# Antibody swaps along a helical face of Cas2

A methionine sits on one helix of the target, its greasy side chain surrounded by charged and polar neighbors. Nearby lie a second helix lined with lysines and a short acidic loop. This surface belongs to the bacterial CRISPR-associated endoribonuclease Cas2, and the binder is an antibody Fv.

Target sequence: MKKWLIIYDIKNEKRLNKIAKIMNEYGERVQKSVFECEANDKALERIRMRVNKIITEEDYIVYFDICETDWQKKMKYGPKVNVDIEEKSFYII

Starting Fv: VH: QVQLVESGPGRVKPSQTLSLTCTVSGDSINNPFYLYNWIRQPAGKELEWIGRILADGLSDYNPSLKSRVTISVDRSKNEFSLTLNSVTAADTAVYFCGRGENRLPLEYWGQGTLVTVSS VL: AIQMTQSPSTLSASVGDRVTITCRASQDVDDYLAWYQQKPGKAPKLLIYDADKLLSGVPTRFSGSGSGTEFTLTISSLQPDDFASYYCQQDYYYVTFGRGTKVEIK

Predicted starting complex, target first:
């Protein structure tokens, strides 16, 4: 299983909603256009195939394979997760 | 005008490998938004999707056939191909190649080629 | 796999009739639904995509409706060229076709 950070910019609202629906089947929406998921290469290929049916030339999407070391170093900040009062905090993006 | 033409042997013996090629003319296969499909139809029966491939090799397959199927693309020849292993009489059908686009499913179809699996 | 149940399997009709064909998906396929026409010995021909969008060049007597699990193809006034088999197809999760509806002359 690999850690994937998926970031996209979809120029049409209907296509954006279809992309978000697909991403929610496989991962966690951490921002409007940012998803995190764990997937092997075959599952990612399925995601890419489903996405390619929707996007057009004006759209952008990128899939980052994040190694476990860098994944564990994430620091997050936001309304649902604040800096912990504990000695150490980490973030999930 | 875009045309797709299936080619390959019309007869294959049981347990052997079926191989077909779809030649695309009138447009380049290299467009990243085109999806190249194989579909089959046994006589008097429903259409069955086999799988599809993009120009860069990204593919997916019908789960019921996945263990026996490979689809490949030859960008220099403007062709894509189907390989189906270990055929039986149940694989006898008319085989179609087809092109879809991101929003348009199979808009362009080949004329179909009959493949018979028999001794 | 998503099962597509198409009804009726055979339909007898006369020129001028309103014809309705239904397609039911075993799970939600959103609007990822297409309709094809196929005549004997020919490849299928795309009519409708995204459930309700008519492909350019297809006569306006054809229309599609539905979303989720229930879909309908309607021919408002059947013409002689419309006697054929009709298939629905989902592309939400892999690709599956309905078993077809044969529209025959009465």
């Amino acid at each position: 299983m690999k850690k994937w950070l998926i970031i996209y910019d979809i120029k049409n609202e209907k296509r954006l909603n279809k992309i978000a629906k697909i991403m929610n089947e496989y991962g966690e929406r951490v921002q409007k256009s940012v998803f995190e998921c764990e997937a092997n290469d075959k599952a990612l290929e399925r995601i890419r195939m489903r996405v390619n049916k929707i996007i057009t030339e004006e759209d952008y999407i990128v899939y980052f394979d994040i190694c476990e070391t860098d994944w564990q170093k994430k620091m997050k900040y936001g309304p649902k997760v604040n800096v912990d009062i504990e000695e150490k905090s980490f973030y999930i993006i | 005008q875009v045309q797709l033409v299936e080619s390959g042997p019309g007869r294959v013996k049981p347990s052997q490998t079926l191989s077909l090629t779809c030649t695309v003319s009138g447009d380049s296969i290299n467009n990243p938004f085109y999806l190249y499909n194989w579909i089959r139809q046994p006589a008097g029966k429903e259409l069955e999707w086999i799988g599809r491939i993009l120009a860069d090799g990204l593919s997916d397959y019908n789960p019921s056939l996945k263990s026996r199927v490979t689809i490949s693309v030859d960008r220099s020849k403007n062709e894509f191909s189907l390989t189906l292993n270990s055929v039986t009489a149940a694989d006898t059908a008319v085989y179609f190649c087809g092109r879809g686009e991101n929003r348009l499913p199979l808009e362009y179809w080949g004329q179909g080629t009959l493949v018979t699996v028999s001794s | 796999a998503i099962q597509m149940t198409q009804s009726p399997s055979t339909l007898s009709a006369s020129v001028g009739d309103r014809v309705t064909i239904t397609c039911r998906a075993s799970q939600d396929v959103d609007d990822y639904l297409a309709w094809y026409q196929q005549k004997p010995g020919k490849a299928p021909k795309l009519l409708i995509y995204d459930a309700d969008k008519l492909l350019s060049g297809v006569p306006t007597r054809f229309s599609g409706s539905g979303s989720g699990t229930e879909f309908t193809l309607t021919i408002s006034s059947l013409q002689p060229d419309d006697f054929a088999s009709y298939y629905c197809q989902q592309d939400y999760y892999y690709v599956t076709f309905g078993r077809g509806t044969k529209v025959e002359i009465k």

All structures and effects here are computed, not measured. Numbering runs sequentially along each chain and follows no antibody scheme. Binder residues are marked VH or VL.

In the starting model, VH CDR-H2 covers target Met49, VH CDR-H1 lies against the loop at target Ile55 to Glu57, and VL CDR-L1 faces target Lys14, Lys18 and Lys21. Each candidate is built on the current lead and compared with it, beginning with the starting Fv.

## 1. VL p.Asp31Pro

Once VL p.Asp31Pro is made, the binder is predicted to grip the target far more loosely than the current lead does. VL Asp31, in CDR-L1, forms salt bridges with target Lys14 and Lys18. Proline has no charge to offer them and also restricts the backbone. The variant cannot be placed reliably, so lost charge pairing is a likely explanation but remains an inference. The swap is dropped.

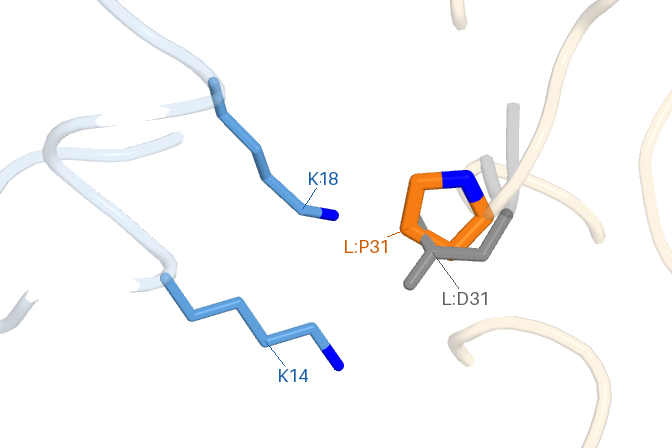
VL p.Asp31Pro overlaid on the earlier pose near target Lys14 and Lys18, with the old side chain gray, the new one orange and target residues blue. Only one of the repeated predictions is pictured each time, with dashes for its possible hydrogen bonds; the text goes by what most predictions agree on, which may be fewer bonds.

## 2. VL p.Asp30Ile

In the VL p.Asp30Ile variant, the predicted interaction with the target is weakened. VL Asp30 pairs with target Lys21, further along the same helix. Isoleucine puts a branched hydrocarbon where that lysine had a counter-charge, which probably accounts for the loss, although no trustworthy pose shows the new contacts. The lead keeps its aspartate.

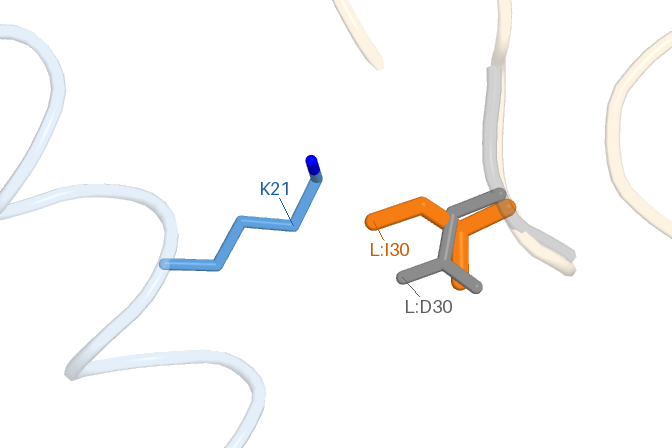
VL p.Asp30Ile beside target Lys21.

## 3. VH p.Leu58Asn

The modelled interaction between the target and the VH p.Leu58Asn variant suffers. VH Leu58, in CDR-H2, rests against target Glu45, Arg48 and Met49. Even charged residues have nonpolar stems, and together with the methionine these make a reasonable seat for leucine. A polar amide presumably fills it less well, but the variant's placement is too uncertain to tell. Leucine stays.

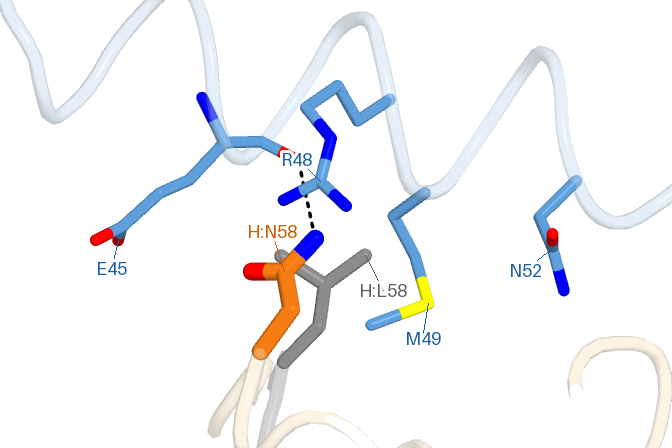
VH p.Leu58Asn with target Glu45, Arg48, Met49 and Asn52.

## 4. VH p.Asp60Ile

With VH p.Asp60Ile, the binder is expected to hold the target much less tightly than the current lead does. VH Asp60 lies against target Met49, so a hydrophobic replacement might seem a natural fit. Yet the variant finds no dependable pose, and the old contact does not explain why. The carboxylate may support the surrounding structure, or the branched isoleucine may not fit. The swap is discarded.

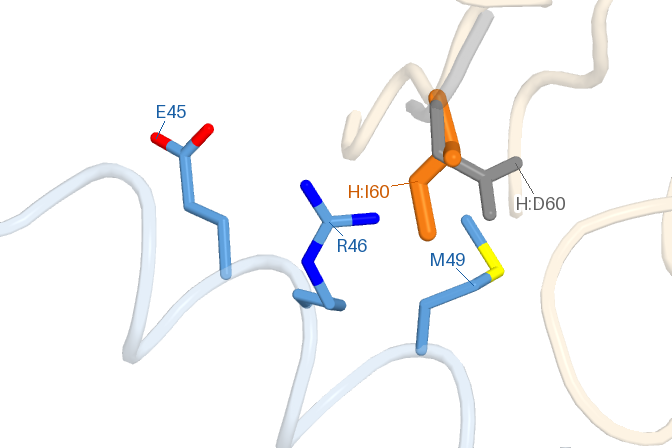
VH p.Asp60Ile overlaid on the earlier pose, with target Glu45, Arg46 and Met49.

## 5. VL p.Asp31Trp

In the VL p.Asp31Trp variant, predicted binding is weakened. An indole ring can lie against a lysine, but it cannot reproduce the salt bridges from VL Asp31 to target Lys14 and Lys18. The binding geometry is again unresolved. Proline and tryptophan differ greatly in shape and both lose ground, which points to the missing negative charge as a shared cause. Aspartate is retained.

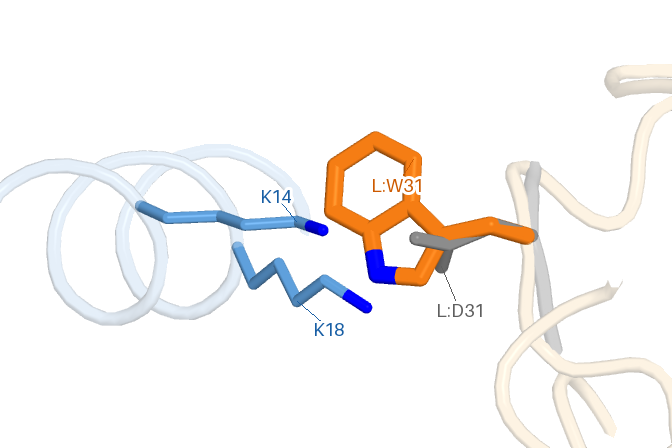
VL p.Asp31Trp overlaid on the earlier pose near target Lys14 and Lys18.

## 6. VH p.Asn102Asp

The computed interaction with the VH p.Asn102Asp variant suffers badly. VH Asn102, in CDR-H3, contacts target Lys53 and hydrogen-bonds to the backbone of target Ile55. Aspartate is nearly the same shape but carries a charge and has no side-chain hydrogen to donate. Pressing it against backbone carbonyls at the end of a helix could be costly, even with a lysine close by. No reliable pose is available to check this, and the lead is unchanged.

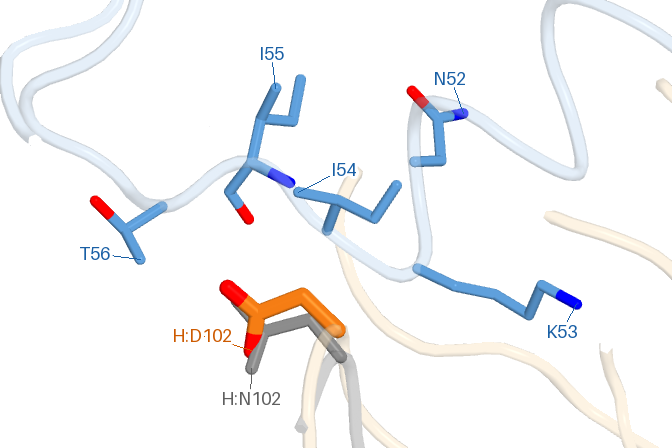
VH p.Asn102Asp with target Asn52 through Thr56.

## 7. VH p.Asn102Gly

Once VH p.Asn102Gly is made, the binder is predicted to grip the target more tightly than the current lead does. Glycine gives up the asparagine's hydrogen bond and only grazes target Asn52 and Lys53. However, neighboring VH Arg103 now makes a backbone-to-backbone hydrogen bond with target Lys53, suggesting that removing the side chain lets CDR-H3 settle closer.

The light chain adjusts too. VL Asp30 gains a salt bridge to target Lys18, while VL Asp28 loses its bridge to target Lys21 and VL Tyr32 leaves target Lys18. This candidate becomes the current lead.

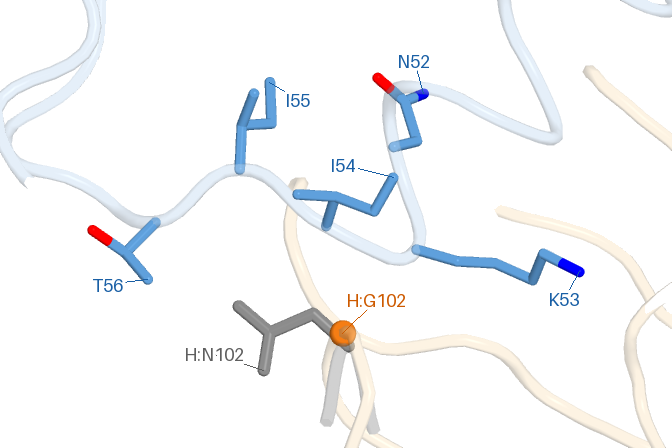
VH p.Asn102Gly with target Asn52 through Thr56.

## 8. VH p.Ser59Thr

In the VH p.Ser59Thr variant, the predicted interaction is preserved. Serine at this CDR-H2 position only brushes target Met49, and threonine does the same. The added methyl group apparently finds nothing useful to cover, so the lead keeps serine.

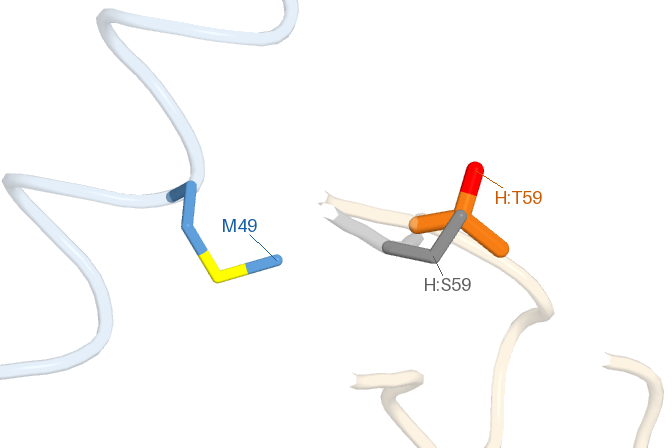
VH p.Ser59Thr near target Met49.

## 9. VH p.Phe33Tyr

The modelled interaction between the target and the VH p.Phe33Tyr variant benefits. VH Phe33, in CDR-H1, lies across target Ile55, Thr56 and Glu57. Tyrosine keeps that packing and adds a hydrogen bond to the backbone of target Asp59, plausibly because its hydroxyl reaches a polar group that phenylalanine cannot engage.

Nearby, VH Asn31 gains a hydrogen bond to target Glu57, the backbone of VH Pro32 bonds to target Asn52, and VH Arg52 meets target Lys53. VL Tyr92 loses its hydrogen bond to target Glu25. The swap joins VH Gly102 in the current lead.

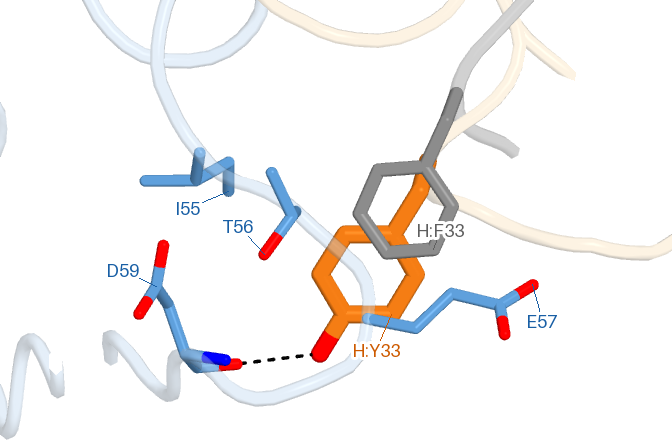
VH p.Phe33Tyr with target Ile55, Thr56, Glu57 and Asp59.

## 10. VH p.Gly102Ala

After VH p.Gly102Ala, the binder is expected to grip more loosely than the current lead does. Glycine skims target Asn52 through Ile55, whereas alanine presses on target Lys53 and Ile54. VL Tyr32 regains target Lys18, but the hydrogen bonds from VH Pro32 to target Asn52 and from VH Tyr33 to target Asp59 disappear. Even a methyl group seems enough to disturb the fit, consistent with glycine also outperforming asparagine. Glycine stays.

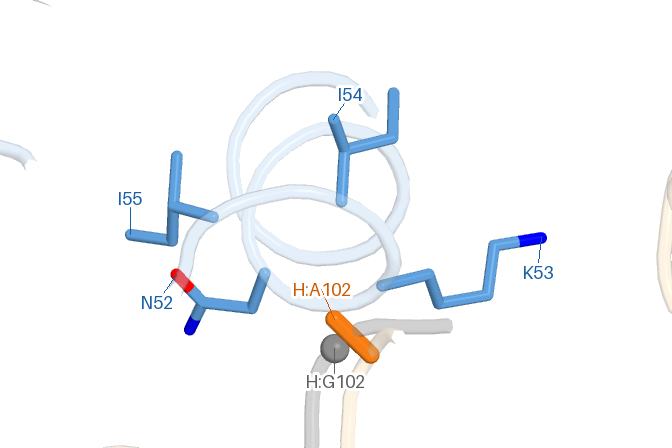
VH p.Gly102Ala with target Asn52 through Ile55.

## 11. VH p.Leu104Lys + p.Pro105Ser

In the VH p.Leu104Lys + p.Pro105Ser variant, predicted binding is strengthened. Neither CDR-H3 position makes lasting contact with the target, before or after. Elsewhere, VH Glu101 gains a hydrogen bond to the backbone of target Glu57, VL Tyr32 returns to target Lys18, and VL Asp50 forms a salt bridge with target Lys14. Packing is lost between VH Leu54 and target Met49, and between VL Asp91 and target Lys53.

The effect looks indirect, perhaps a change in loop shape or in how VH sits against VL. Neither swap can be credited alone, and both enter the current lead.

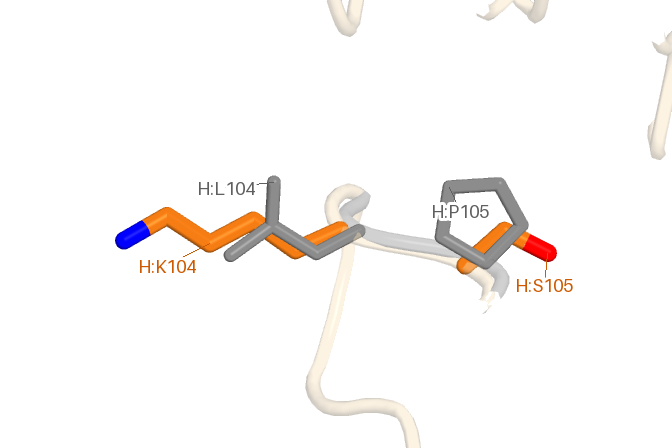
VH p.Leu104Lys + p.Pro105Ser, with no target residue close enough to be drawn.

## 12. VH p.Tyr36Trp + p.Glu101Asn

The computed interaction with the VH p.Tyr36Trp + p.Glu101Asn variant is essentially unaffected. VH position 36, in CDR-H1, has no steady contact with either ring. VH Glu101 bonds to the backbone of target Glu57 but also brings like charges together. Asparagine removes that repulsion and still hydrogen-bonds to the same residue. The tidier chemistry brings no evident gain, and neither swap is kept.

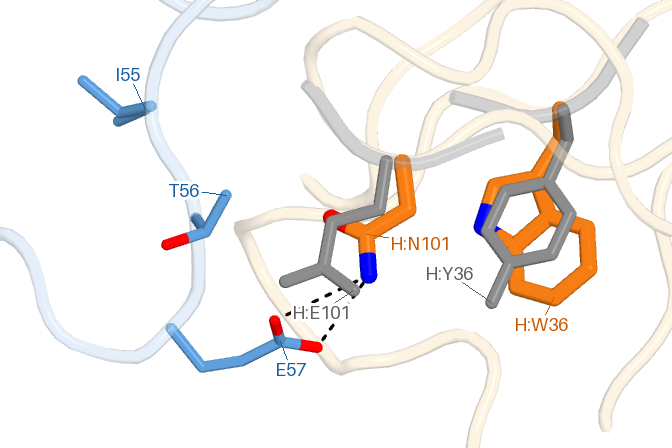
VH p.Tyr36Trp + p.Glu101Asn with target Ile55, Thr56 and Glu57.

## 13. VH p.Ser59Thr + p.Asp60Glu

Once VH p.Ser59Thr + p.Asp60Glu is made, the binder is predicted to grip about as tightly as the current lead does. VH Thr59 grazes target Met49, and VH Glu60 rests on it as aspartate did. VH Leu54 recovers contact with that methionine while VH Arg52 loses target Lys53. Set beside the isoleucine result, this suggests that VH position 60 tolerates extra length if it stays acidic. The lead is unchanged.

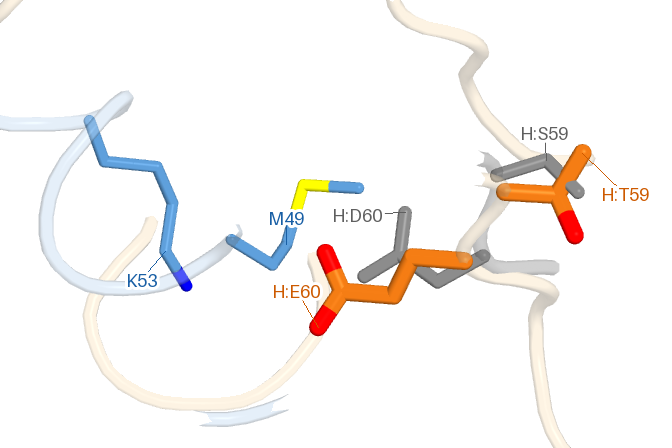
VH p.Ser59Thr + p.Asp60Glu with target Met49 and Lys53.

## 14. VH p.Glu101Asn

With VH p.Glu101Asn alone, the modelled interaction is preserved. Here asparagine makes only glancing contact with target Ile55, Thr56 and Glu57, and VH Leu54 again reaches target Met49. The glutamate's hydrogen bond and its charge repulsion go together, and may roughly cancel. The swap is not adopted.

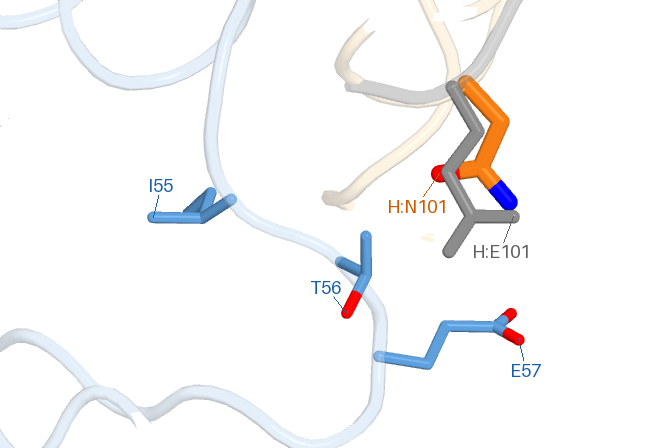
VH p.Glu101Asn with target Ile55, Thr56 and Glu57.

## 15. VH p.Glu101Asn + VL p.Tyr93Asp

The predicted interaction with the VH p.Glu101Asn + VL p.Tyr93Asp variant shows no real change. VH Asn101 trades the glutamate's contacts with target Glu57 for a light touch on target Ile55 and Thr56. VL Tyr93, in CDR-L3, has no consistent partner in the lead, and aspartate there approaches target Lys53 without forming a salt bridge. VL Asp30 also loses its bridge to target Lys18. Simply placing an acid near a lysine seems insufficient, and the pair is set aside.

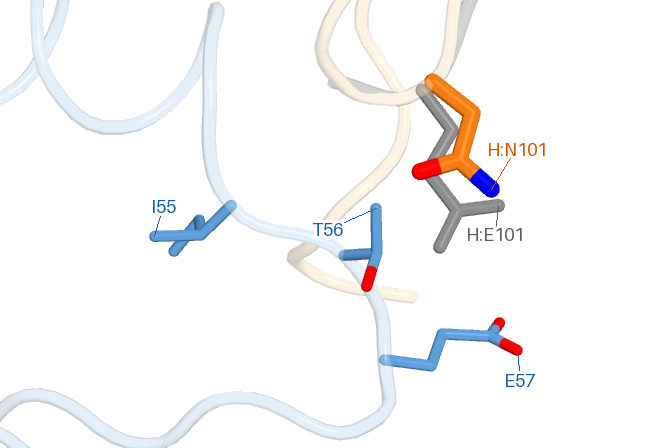
The VH p.Glu101Asn swap of this candidate, with target Ile55, Thr56 and Glu57.

## 16. VH p.Tyr33Gln

Once VH p.Tyr33Gln is made, the binder is expected to grip far more loosely than the current lead does. The tyrosine's packing across target Ile55 to Glu57 and its bond to target Asp59 give way to a faint contact with target Glu57. VH Pro32 and VH Glu101 lose their hydrogen bonds as well. VH Leu54 regains target Met49, but framework VH Lys66 comes near the like-charged target Lys42. Glutamine can form hydrogen bonds, so the broad ring appears to be the key missing feature. Tyrosine stays.

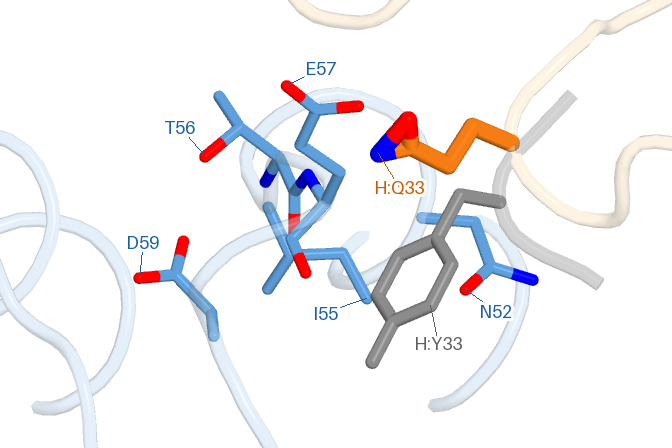
VH p.Tyr33Gln with target Asn52, Ile55, Thr56, Glu57 and Asp59.

## 17. VH p.Glu101Asn + p.Glu107Ala

In the VH p.Glu101Asn + p.Glu107Ala variant, the predicted interaction is greatly weakened. VH Asn101 only brushes target Glu57, and VH position 107 has no stable target contact in either form. VH Arg103 loses a hydrogen bond to the backbone of target Lys53 and comes near the positive charge of target Lys18. VL Asp50 loses its bridge to target Lys14, although VH Leu54 regains target Met49.

Because VH p.Glu101Asn is neutral alone, VH p.Glu107Ala is implicated, at least in this combination. That glutamate may help position CDR-H3 or offset its positive charges. Both swaps are dropped.

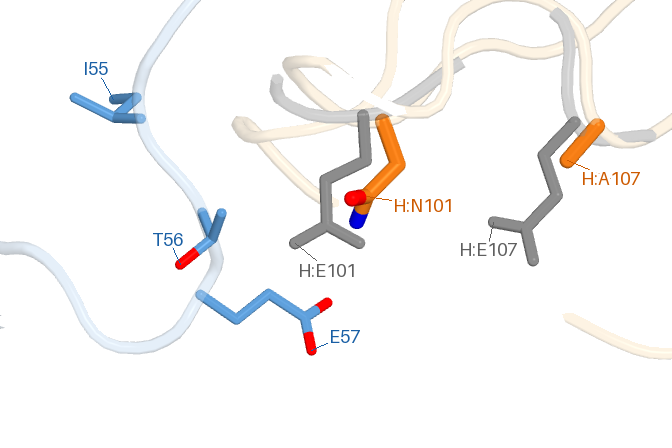
VH p.Glu101Asn + p.Glu107Ala with target Ile55, Thr56 and Glu57.

## The final lead

The best design overall is candidate 11, carrying VH p.Phe33Tyr + p.Asn102Gly + p.Leu104Lys + p.Pro105Ser with VL unchanged. It is predicted to bind far better than the starting Fv, with moderate confidence in the modelled interface.

Final Fv: VH: QVQLVESGPGRVKPSQTLSLTCTVSGDSINNPYYLYNWIRQPAGKELEWIGRILADGLSDYNPSLKSRVTISVDRSKNEFSLTLNSVTAADTAVYFCGRGEGRKSLEYWGQGTLVTVSS VL: AIQMTQSPSTLSASVGDRVTITCRASQDVDDYLAWYQQKPGKAPKLLIYDADKLLSGVPTRFSGSGSGTEFTLTISSLQPDDFASYYCQQDYYYVTFGRGTKVEIK

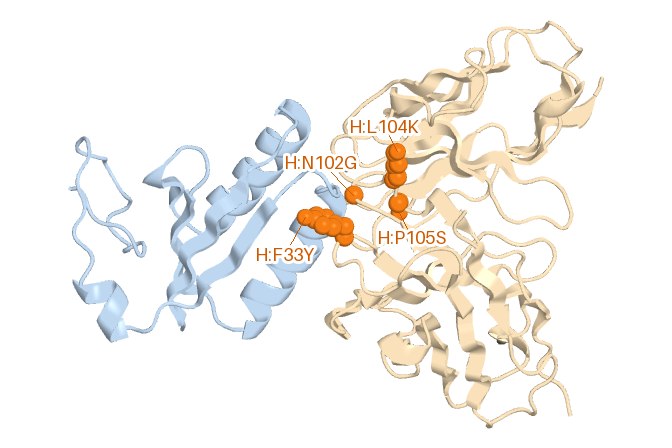
The whole final complex, with the target pale blue, the binder pale orange and side chains that differ from the start as orange spheres.

## What this target wants

Along target Ile55 to Asp59, the predictions favor an aromatic ring at VH position 33, with tyrosine best among those tried because it appears to combine packing with a backbone hydrogen bond. Beside target Lys53 they favor glycine at VH position 102, leaving room for the backbone of VH Arg103 to engage. Around target Met49 they favor leucine at VH position 58 and an acidic residue at VH position 60. Facing the lysine-lined helix, they favor aspartates at VL positions 30 and 31.

The swaps to avoid, by these predictions, are those that make the CDR-L1 aspartates or VH Asp60 nonpolar, put an amide at VH position 33 or 58, or give VH position 102 a side chain, especially an acidic one. VH positions 59 and 101 tolerate the conservative changes tried. CDR-H3 residues without direct contacts also appear to matter: the models favor VH Lys104 and Ser105 as a pair, and keeping VH Glu107.